The target is the DNA primase/polymerase bifunctional N-terminal domain-containing protein from an unclassified Streptomyces.

Target sequence: MTSRNAPIPSGSNSRPVFVHSRRDRELAVGHWLLSAAPDMNEARDQWARTGIALLRCGGVFTAVRIQADIVQAAAGTEEPDLVDAFLGEALQGGPVFIDMSSRRYYVLVPVSTPAGRWVPGVESLGPGSFLGVPRPQRTELEESRSYWCVPMDGPGTLCSLDAVWKLIAYGRHQQSAGQRLAEEDGRG

Starting minibinder: MRKIRIIYSEGYTFFFTADGRRLIARVIEDIDGVRRETILEDRIQPVSSDDALHQAGLKVVRAYLAR

Backbone model:
Amino acid sequence: MTSRNAPIPSGSNSRPVFVHSRRDRELAVGHWLLSAAPDMNEARDQWARTGIALLRCGGVFTAVRIQADIVQAAAGTEEPDLVDAFLGEALQGGPVFIDMSSRRYYVLVPVSTPAGRWVPGVESLGPGSFLGVPRPQRTELEESRSYWCVPMDGPGTLCSLDAVWKLIAYGRHQQSAGQRLAEEDGRG
Amino acid sequence: MRKIRIIYSEGYTFFFTADGRRLIARVIEDIDGVRRETILEDRIQPVSSDDALHQAGLKVVRAYLAR
Repeated sequence: MTSRNAPIPSGSNSRPVFVHSRRDRELAVGHWLLSAAPDMNEARDQWARTGIALLRCGGVFTAVRIQADIVQAAAGTEEPDLVDAFLGEALQGGPVFIDMSSRRYYVLVPVSTPAGRWVPGVESLGPGSFLGVPRPQRTELEESRSYWCVPMDGPGTLCSLDAVWKLIAYGRHQQSAGQRLAEEDGRG
Repeated sequence: MRKIRIIYSEGYTFFFTADGRRLIARVIEDIDGVRRETILEDRIQPVSSDDALHQAGLKVVRAYLAR
């Protein structure tokens, strides 16, 4: 396993100073996420068998689930690669995954985040909820119905509440602006 | 009364409630805009802790998804 930052050993006396890889980051993130599980071995088995592990909300992290229409309105597009790039910028690299079957994004946030239904299409999960979280390696839109649109950058890196609220507010504003434009076009 | 919600990938959400005597398990399928609700379990089963409810819930979820 070699990264472009790793020194290349020359002869038998060289030692790598740092070897950082996507695999090392994914393993560290995975270990941190599993700390939310009531039984880490069971959750690890779930990732191995299905790619989805059930993790407890409200202990070490929670999530805000956002209807995809709101996120797409904020991004100004429905194209997955462009929406994912937009999310990475809007959430400043904070972790978010999508469940494509239910068309909901899950933004991982600190446990201090207020729980409940915030506005139509947006709910902050609280204690008493368990969330199916894709393993860290699922970062591409493929056969999987859930994947990380923005991977967790390091263990414990979460989205700020401020960035999440700004995303939601902007998306809802864009929905209202789009409705006004459509009404003007349709009614003359 | 004890409650848990298990939000699983692929549009499945499971709800488990236990009132000290009965365990009720429901699943909501919300897939591509189609919503369906089914009662999976409704039986007398005392549940003495949140961890016990979670373990009972996981068994139901696994059985449902394996069918």

All structures and binding outcomes here are computer predictions, not measurements.

## Mutant 1: R5Y

In the starting design, R5 on the binder's first strand formed a salt bridge with target E123, close to the like-charged R65. It also hydrogen-bonded to target S129 and paired its backbone with G128 and F130. Swapping it for tyrosine was strongly disfavored by the calculation.

The binder shifted, leaving Y5 only grazing target G128. A rigid, uncharged ring probably fitted poorly where the flexible arginine had been.

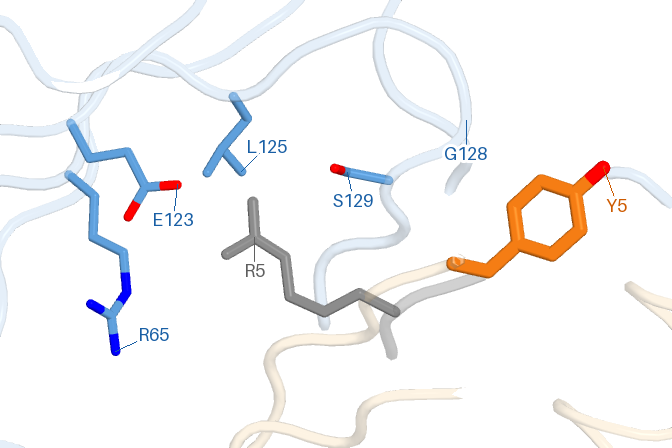
R5Y, with the old side chain in gray, the new one in orange, and target residues including R65, E123 and G128 in blue. Only one of the repeated predictions is pictured each time, with dashes for its possible hydrogen bonds; the text goes by what most predictions agree on, which may be fewer bonds.

## Mutant 2: Y8F/R62L

Binder Y8, also on the first strand, rested against target I52 and L54, while R62 on the binder's helix formed a salt bridge with target E42, near R49. With both swapped, predicted binding was weaker.

F8 kept target I52 but lost L54, and L62 made little contact. Reduced packing or the missing salt bridge could have been responsible.

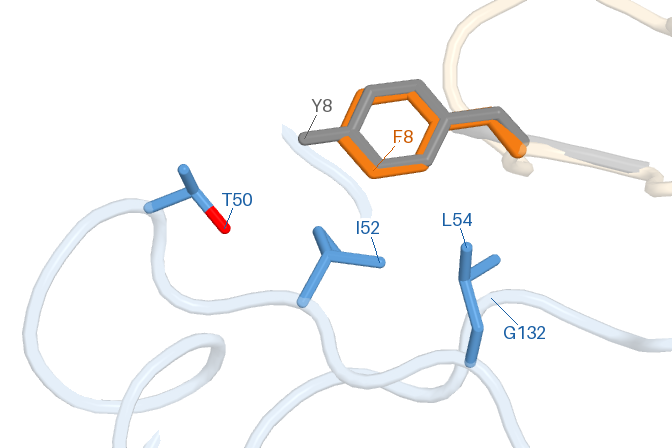
Y8F beside target T50, I52, L54 and G132.

## Mutant 3: G11N

G11, on the binder's second strand, hydrogen-bonded through its backbone to target D99. Asparagine here brought a large predicted loss.

The mutant could not be placed reliably on the target, so there were no contacts to explain the result.

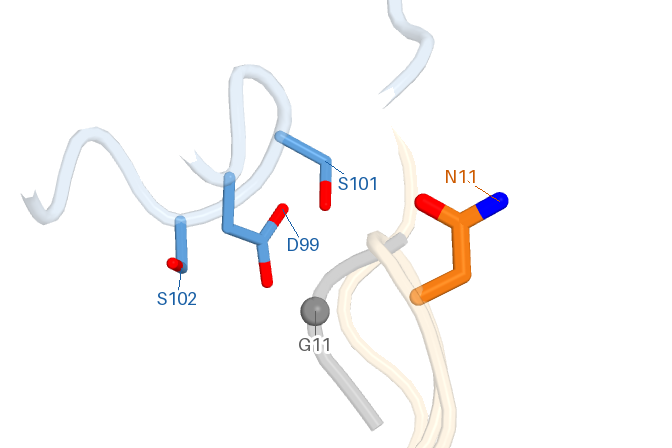
G11N beside target D99, S101 and S102.

## Mutant 4: I7V/Y8F

Binder I7 nestled against target Y106, L125 and L131 and paired its backbone with F130 and G132, while binder Y8 lay on target I52 and L54. The double swap was predicted to impair binding severely.

V7 preserved the backbone pairing but no longer reached target L125, and F8 kept the tyrosine's partners. Valine may have been too short for this hydrophobic patch, though neither swap was tested alone.

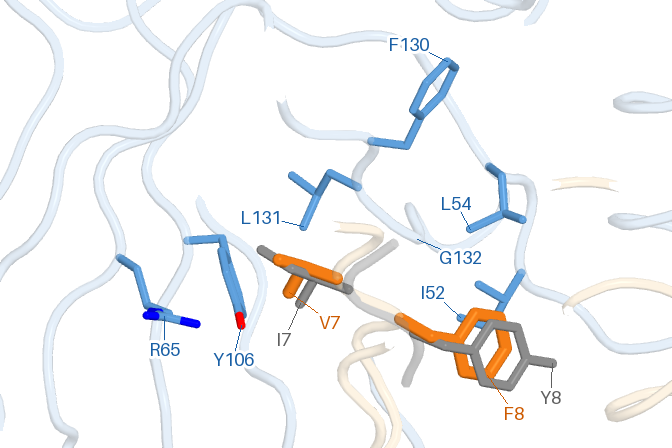
I7V/Y8F among target residues including I52, L54, Y106 and L131.

## Mutant 5: G11E

Binder G11, with its backbone hydrogen bond to target D99, became glutamate this time. Predicted binding was about the same, and the starting design remained the running best.

E11 leaned on target S101, and binder E10 gained salt bridges with target R65 and R104, perhaps offsetting contacts lost by binder I7 and S9. Glycine was evidently not required, but why glutamate fared better than asparagine was unclear.

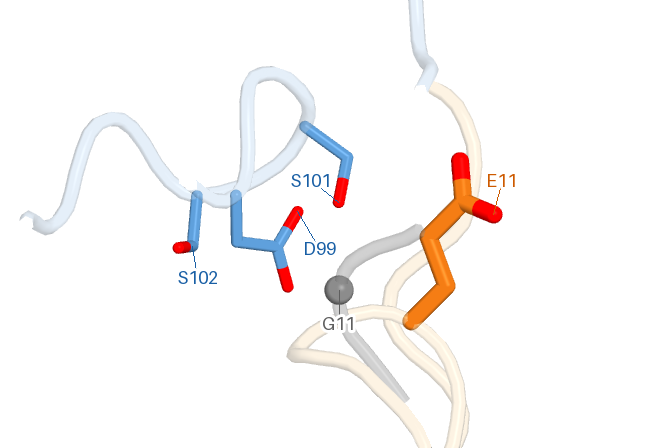
G11E beside target D99, S101 and S102.

## Mutant 6: R5L/R62D

These swaps replaced the binder arginines that formed salt bridges with target E123 and E42, respectively. The calculation was essentially indifferent, and neither was kept.

In a shifted pose, L5 lay against target F130, while D62 touched Q46 and formed a salt bridge with R49. Turning repulsion from R49 into attraction may have compensated for the bonds lost at binder position 5.

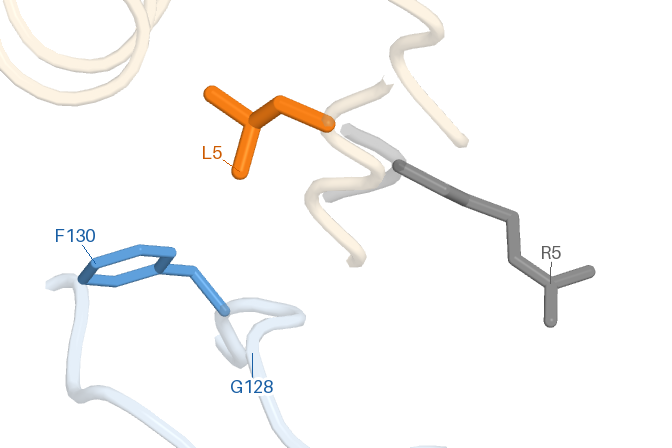
R5L near target G128 and F130, with the old binder laid onto the new pose.

## Mutant 7: Y8R

Arginine replaced binder Y8, which had covered target I52 and L54. The swap was predicted to destabilize the complex greatly.

No dependable pose emerged. One plausible reason is the cost of bringing a charged group onto a hydrophobic surface.

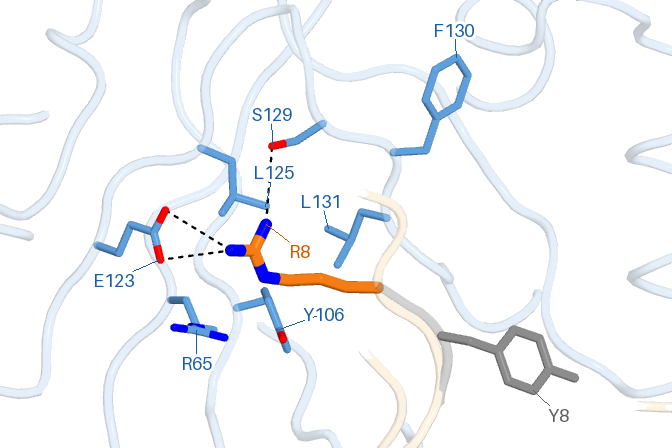
Y8R with target residues including R65, Y106, E123 and F130.

## Mutant 8: R5K/E10I

Binder R5 had its salt bridge with target E123, and E10, in the loop after the first strand, touched target R145 and made a backbone hydrogen bond to D99. Swapping both gave a large predicted gain, and this mutant became the running best.

K5 kept the salt bridge and strand pairing. I10 packed against target I52 and R145, with its backbone now bonded to S101. Binder Y8, S9 and D30 gained hydrogen bonds to target T50, G132 and S102, respectively. Removing a negative charge near target D99 may have helped the loop settle, although the credit could not be divided between the swaps.

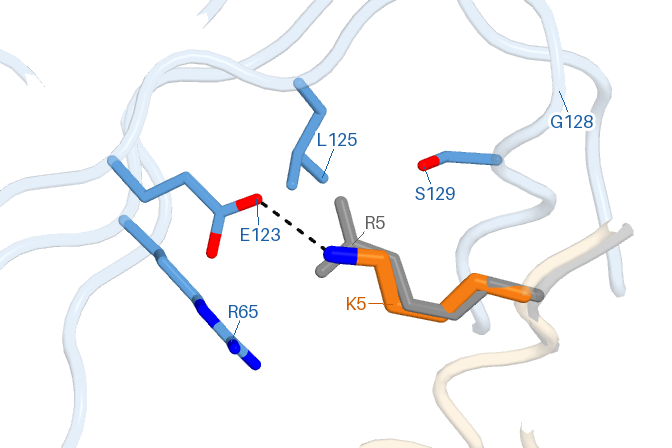
R5K among target residues including R65, E123 and S129.

## Mutant 9: K5H

In the new running best, binder K5 paired its charge with target E123 and its backbone with G128 and F130. Histidine in its place was disfavored by the calculation.

H5 held the backbone pairing and hydrogen-bonded to target S129, but the salt bridge disappeared. The shorter, mostly neutral side chain probably offered too little in exchange.

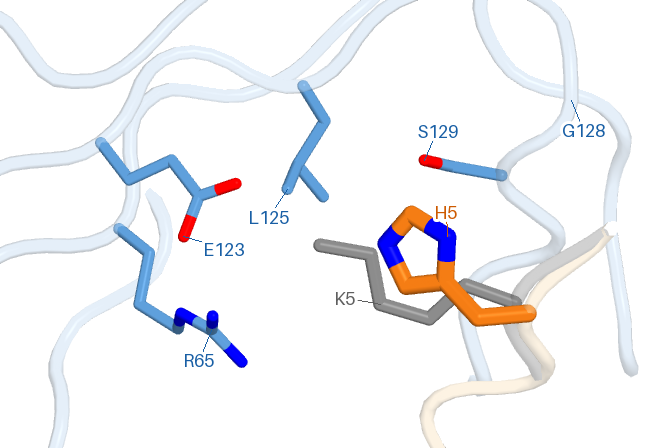
K5H among target residues including E123, G128 and S129.

## Mutant 10: I10E/D51E

Binder I10, which contacted target I52, R145 and S101, reverted to glutamate. On the helix, D51, which touched target P38 and formed a salt bridge with R56, became glutamate too. Predicted binding was much weaker.

E51 retained the salt bridge, but E10 left target I52 for hydrogen bonds with S144 and R145, and binder Y8 lost hold of target T50 and I52. This suggested that glutamate suited position 10 poorly, without ruling out a cost from D51E.

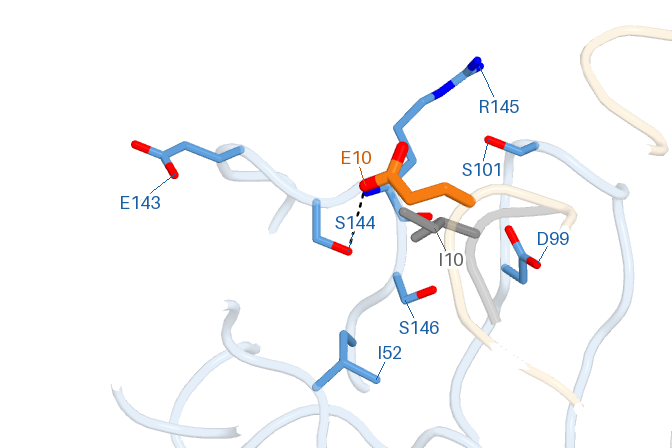
I10E among target residues including I52, D99, S144 and R145.

## Mutant 11: D30H

D30, on the binder's third strand, formed a salt bridge with target R104 and both packed and backbone-paired with S102. Histidine produced a large predicted loss.

H30 stayed on S102 but lost R104, and binder Y8 and I10 slipped from target T50 and I52, respectively. The negative charge probably anchored this side of the interface.

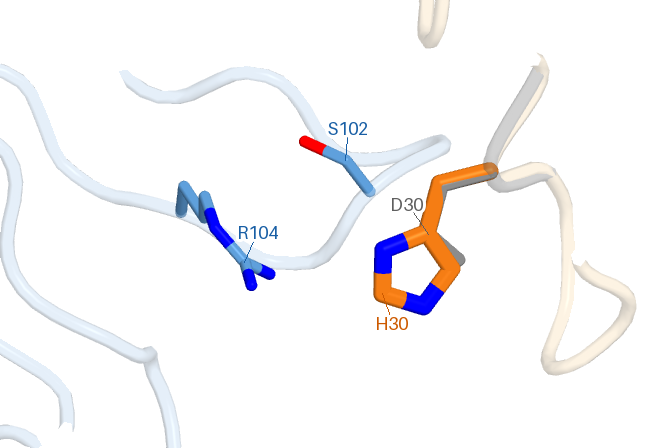
D30H beside target S102 and R104.

## Mutant 12: H54F

H54, on the binder's helix, sat against target P38 and F130. Phenylalanine was predicted to improve binding, and it joined R5K/E10I in the running best.

F54 kept those partners and also reached the target's L54, although binder D50 and D51 lost contact with target F130 and P38, respectively. A fully nonpolar ring likely matched this hydrophobic patch better than histidine did.

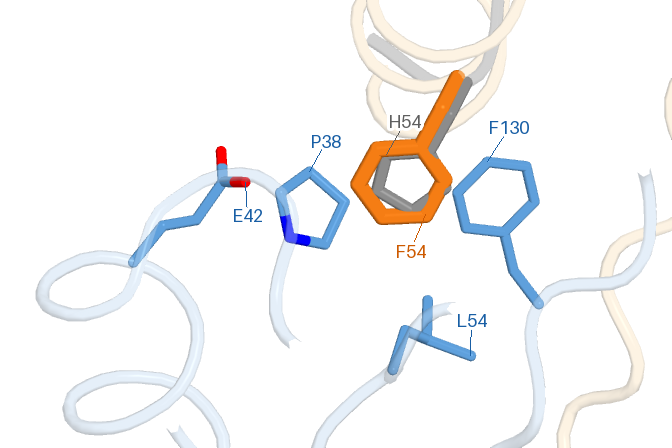
H54F beside target P38, E42, L54 and F130.

## Mutant 13: I10R/R62Q

Binder I10 lay against target I52 and R145, and binder R62 formed its salt bridge with target E42. Swapping both left predicted binding about level, so the running best was retained.

R10 only brushed target D99 and S101, and Q62 found no lasting partner, while binder S9 picked up target I52 and S146. Unless the swaps offset each other, avoiding glutamate at position 10 may have mattered more than isoleucine's packing.

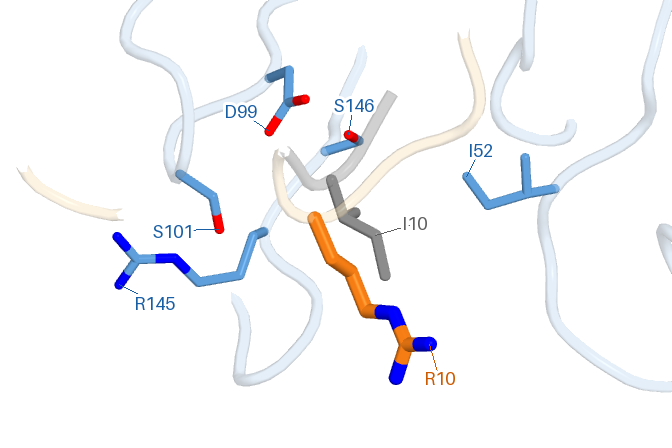
I10R among target residues including I52, D99, S101 and R145.

## Mutant 14: I6K/Q55F

I6 on the binder's first strand touched target L54, and Q55 on its helix hydrogen-bonded to target E42. The calculation heavily disfavored this pair of swaps.

The resulting pose was too uncertain to interpret. Lysine may have put a charge against a hydrophobic surface, and phenylalanine's side chain could not supply glutamine's hydrogen bond. Either could have contributed.

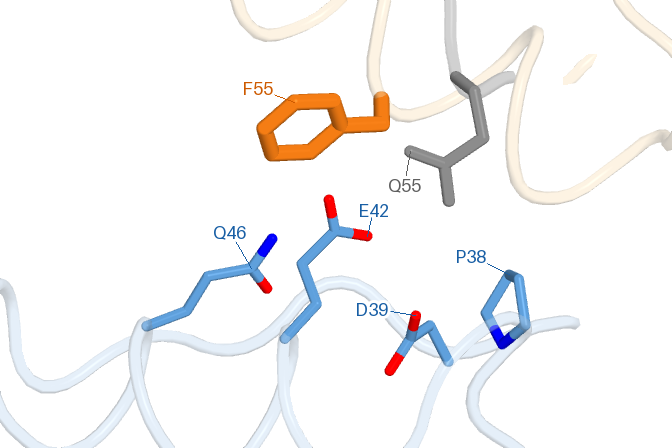
Q55F near target P38, D39, E42 and Q46, with the mutant laid onto the earlier design's pose.

## Mutant 15: Y8N

Binder Y8, still resting on target I52 and L54, was swapped for the smaller, polar asparagine. Predicted binding was largely unchanged, and the swap was not carried forward.

N8 only skimmed target I52, L54 and G132, while binder I10 lost target I52 and gained a backbone hydrogen bond to D99. The aromatic ring appeared dispensable in this background, so arginine's earlier loss more likely reflected its charge or length.

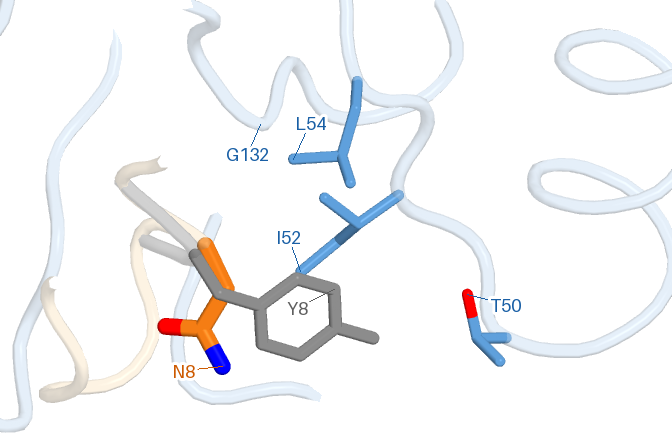
Y8N beside target T50, I52, L54 and G132.

## What this target wants

The best design overall was mutant 12, carrying R5K/E10I/H54F. Its interface was modelled with confidence, and its predicted binding was far stronger than the starting design's.

Final sequence: MRKIKIIYSIGYTFFFTADGRRLIARVIEDIDGVRRETILEDRIQPVSSDDALFQAGLKVVRAYLAR

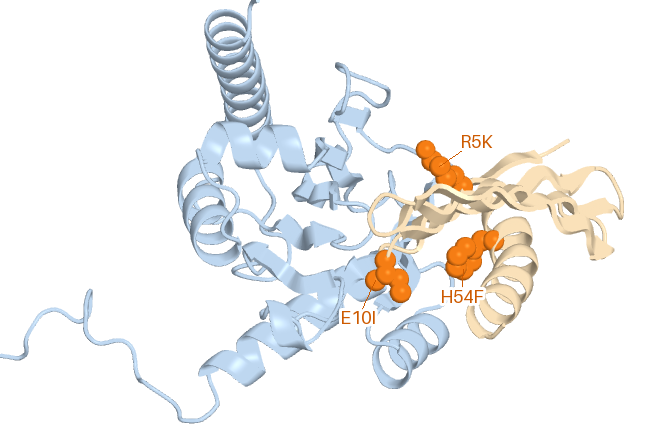
The final complex, with the target in pale blue, the binder in pale orange, and side chains that differ from the start as orange spheres.

The predictions favored a binder whose first strand paired with target G128, F130 and G132 through positions 5 and 7. Along that strand, the best design had lysine at 5 facing target E123, isoleucine at 6 on L54, and isoleucine at 7 against Y106, L125 and L131. Elsewhere, the predictions favored aspartate at binder position 30 for target R104, and phenylalanine at 54 for the target's P38, L54 and F130 patch. Binder position 10 did well with isoleucine, and accepted arginine alongside R62Q. The salt bridge from position 62 appeared optional in some combinations.

Swaps to avoid, according to the predictions, were tyrosine or histidine at binder position 5, arginine at 8, asparagine at 11 and histidine at 30. Glutamate at 10, Y8F/R62L, I7V/Y8F and I6K/Q55F were also disfavored, though that evidence came only from paired swaps.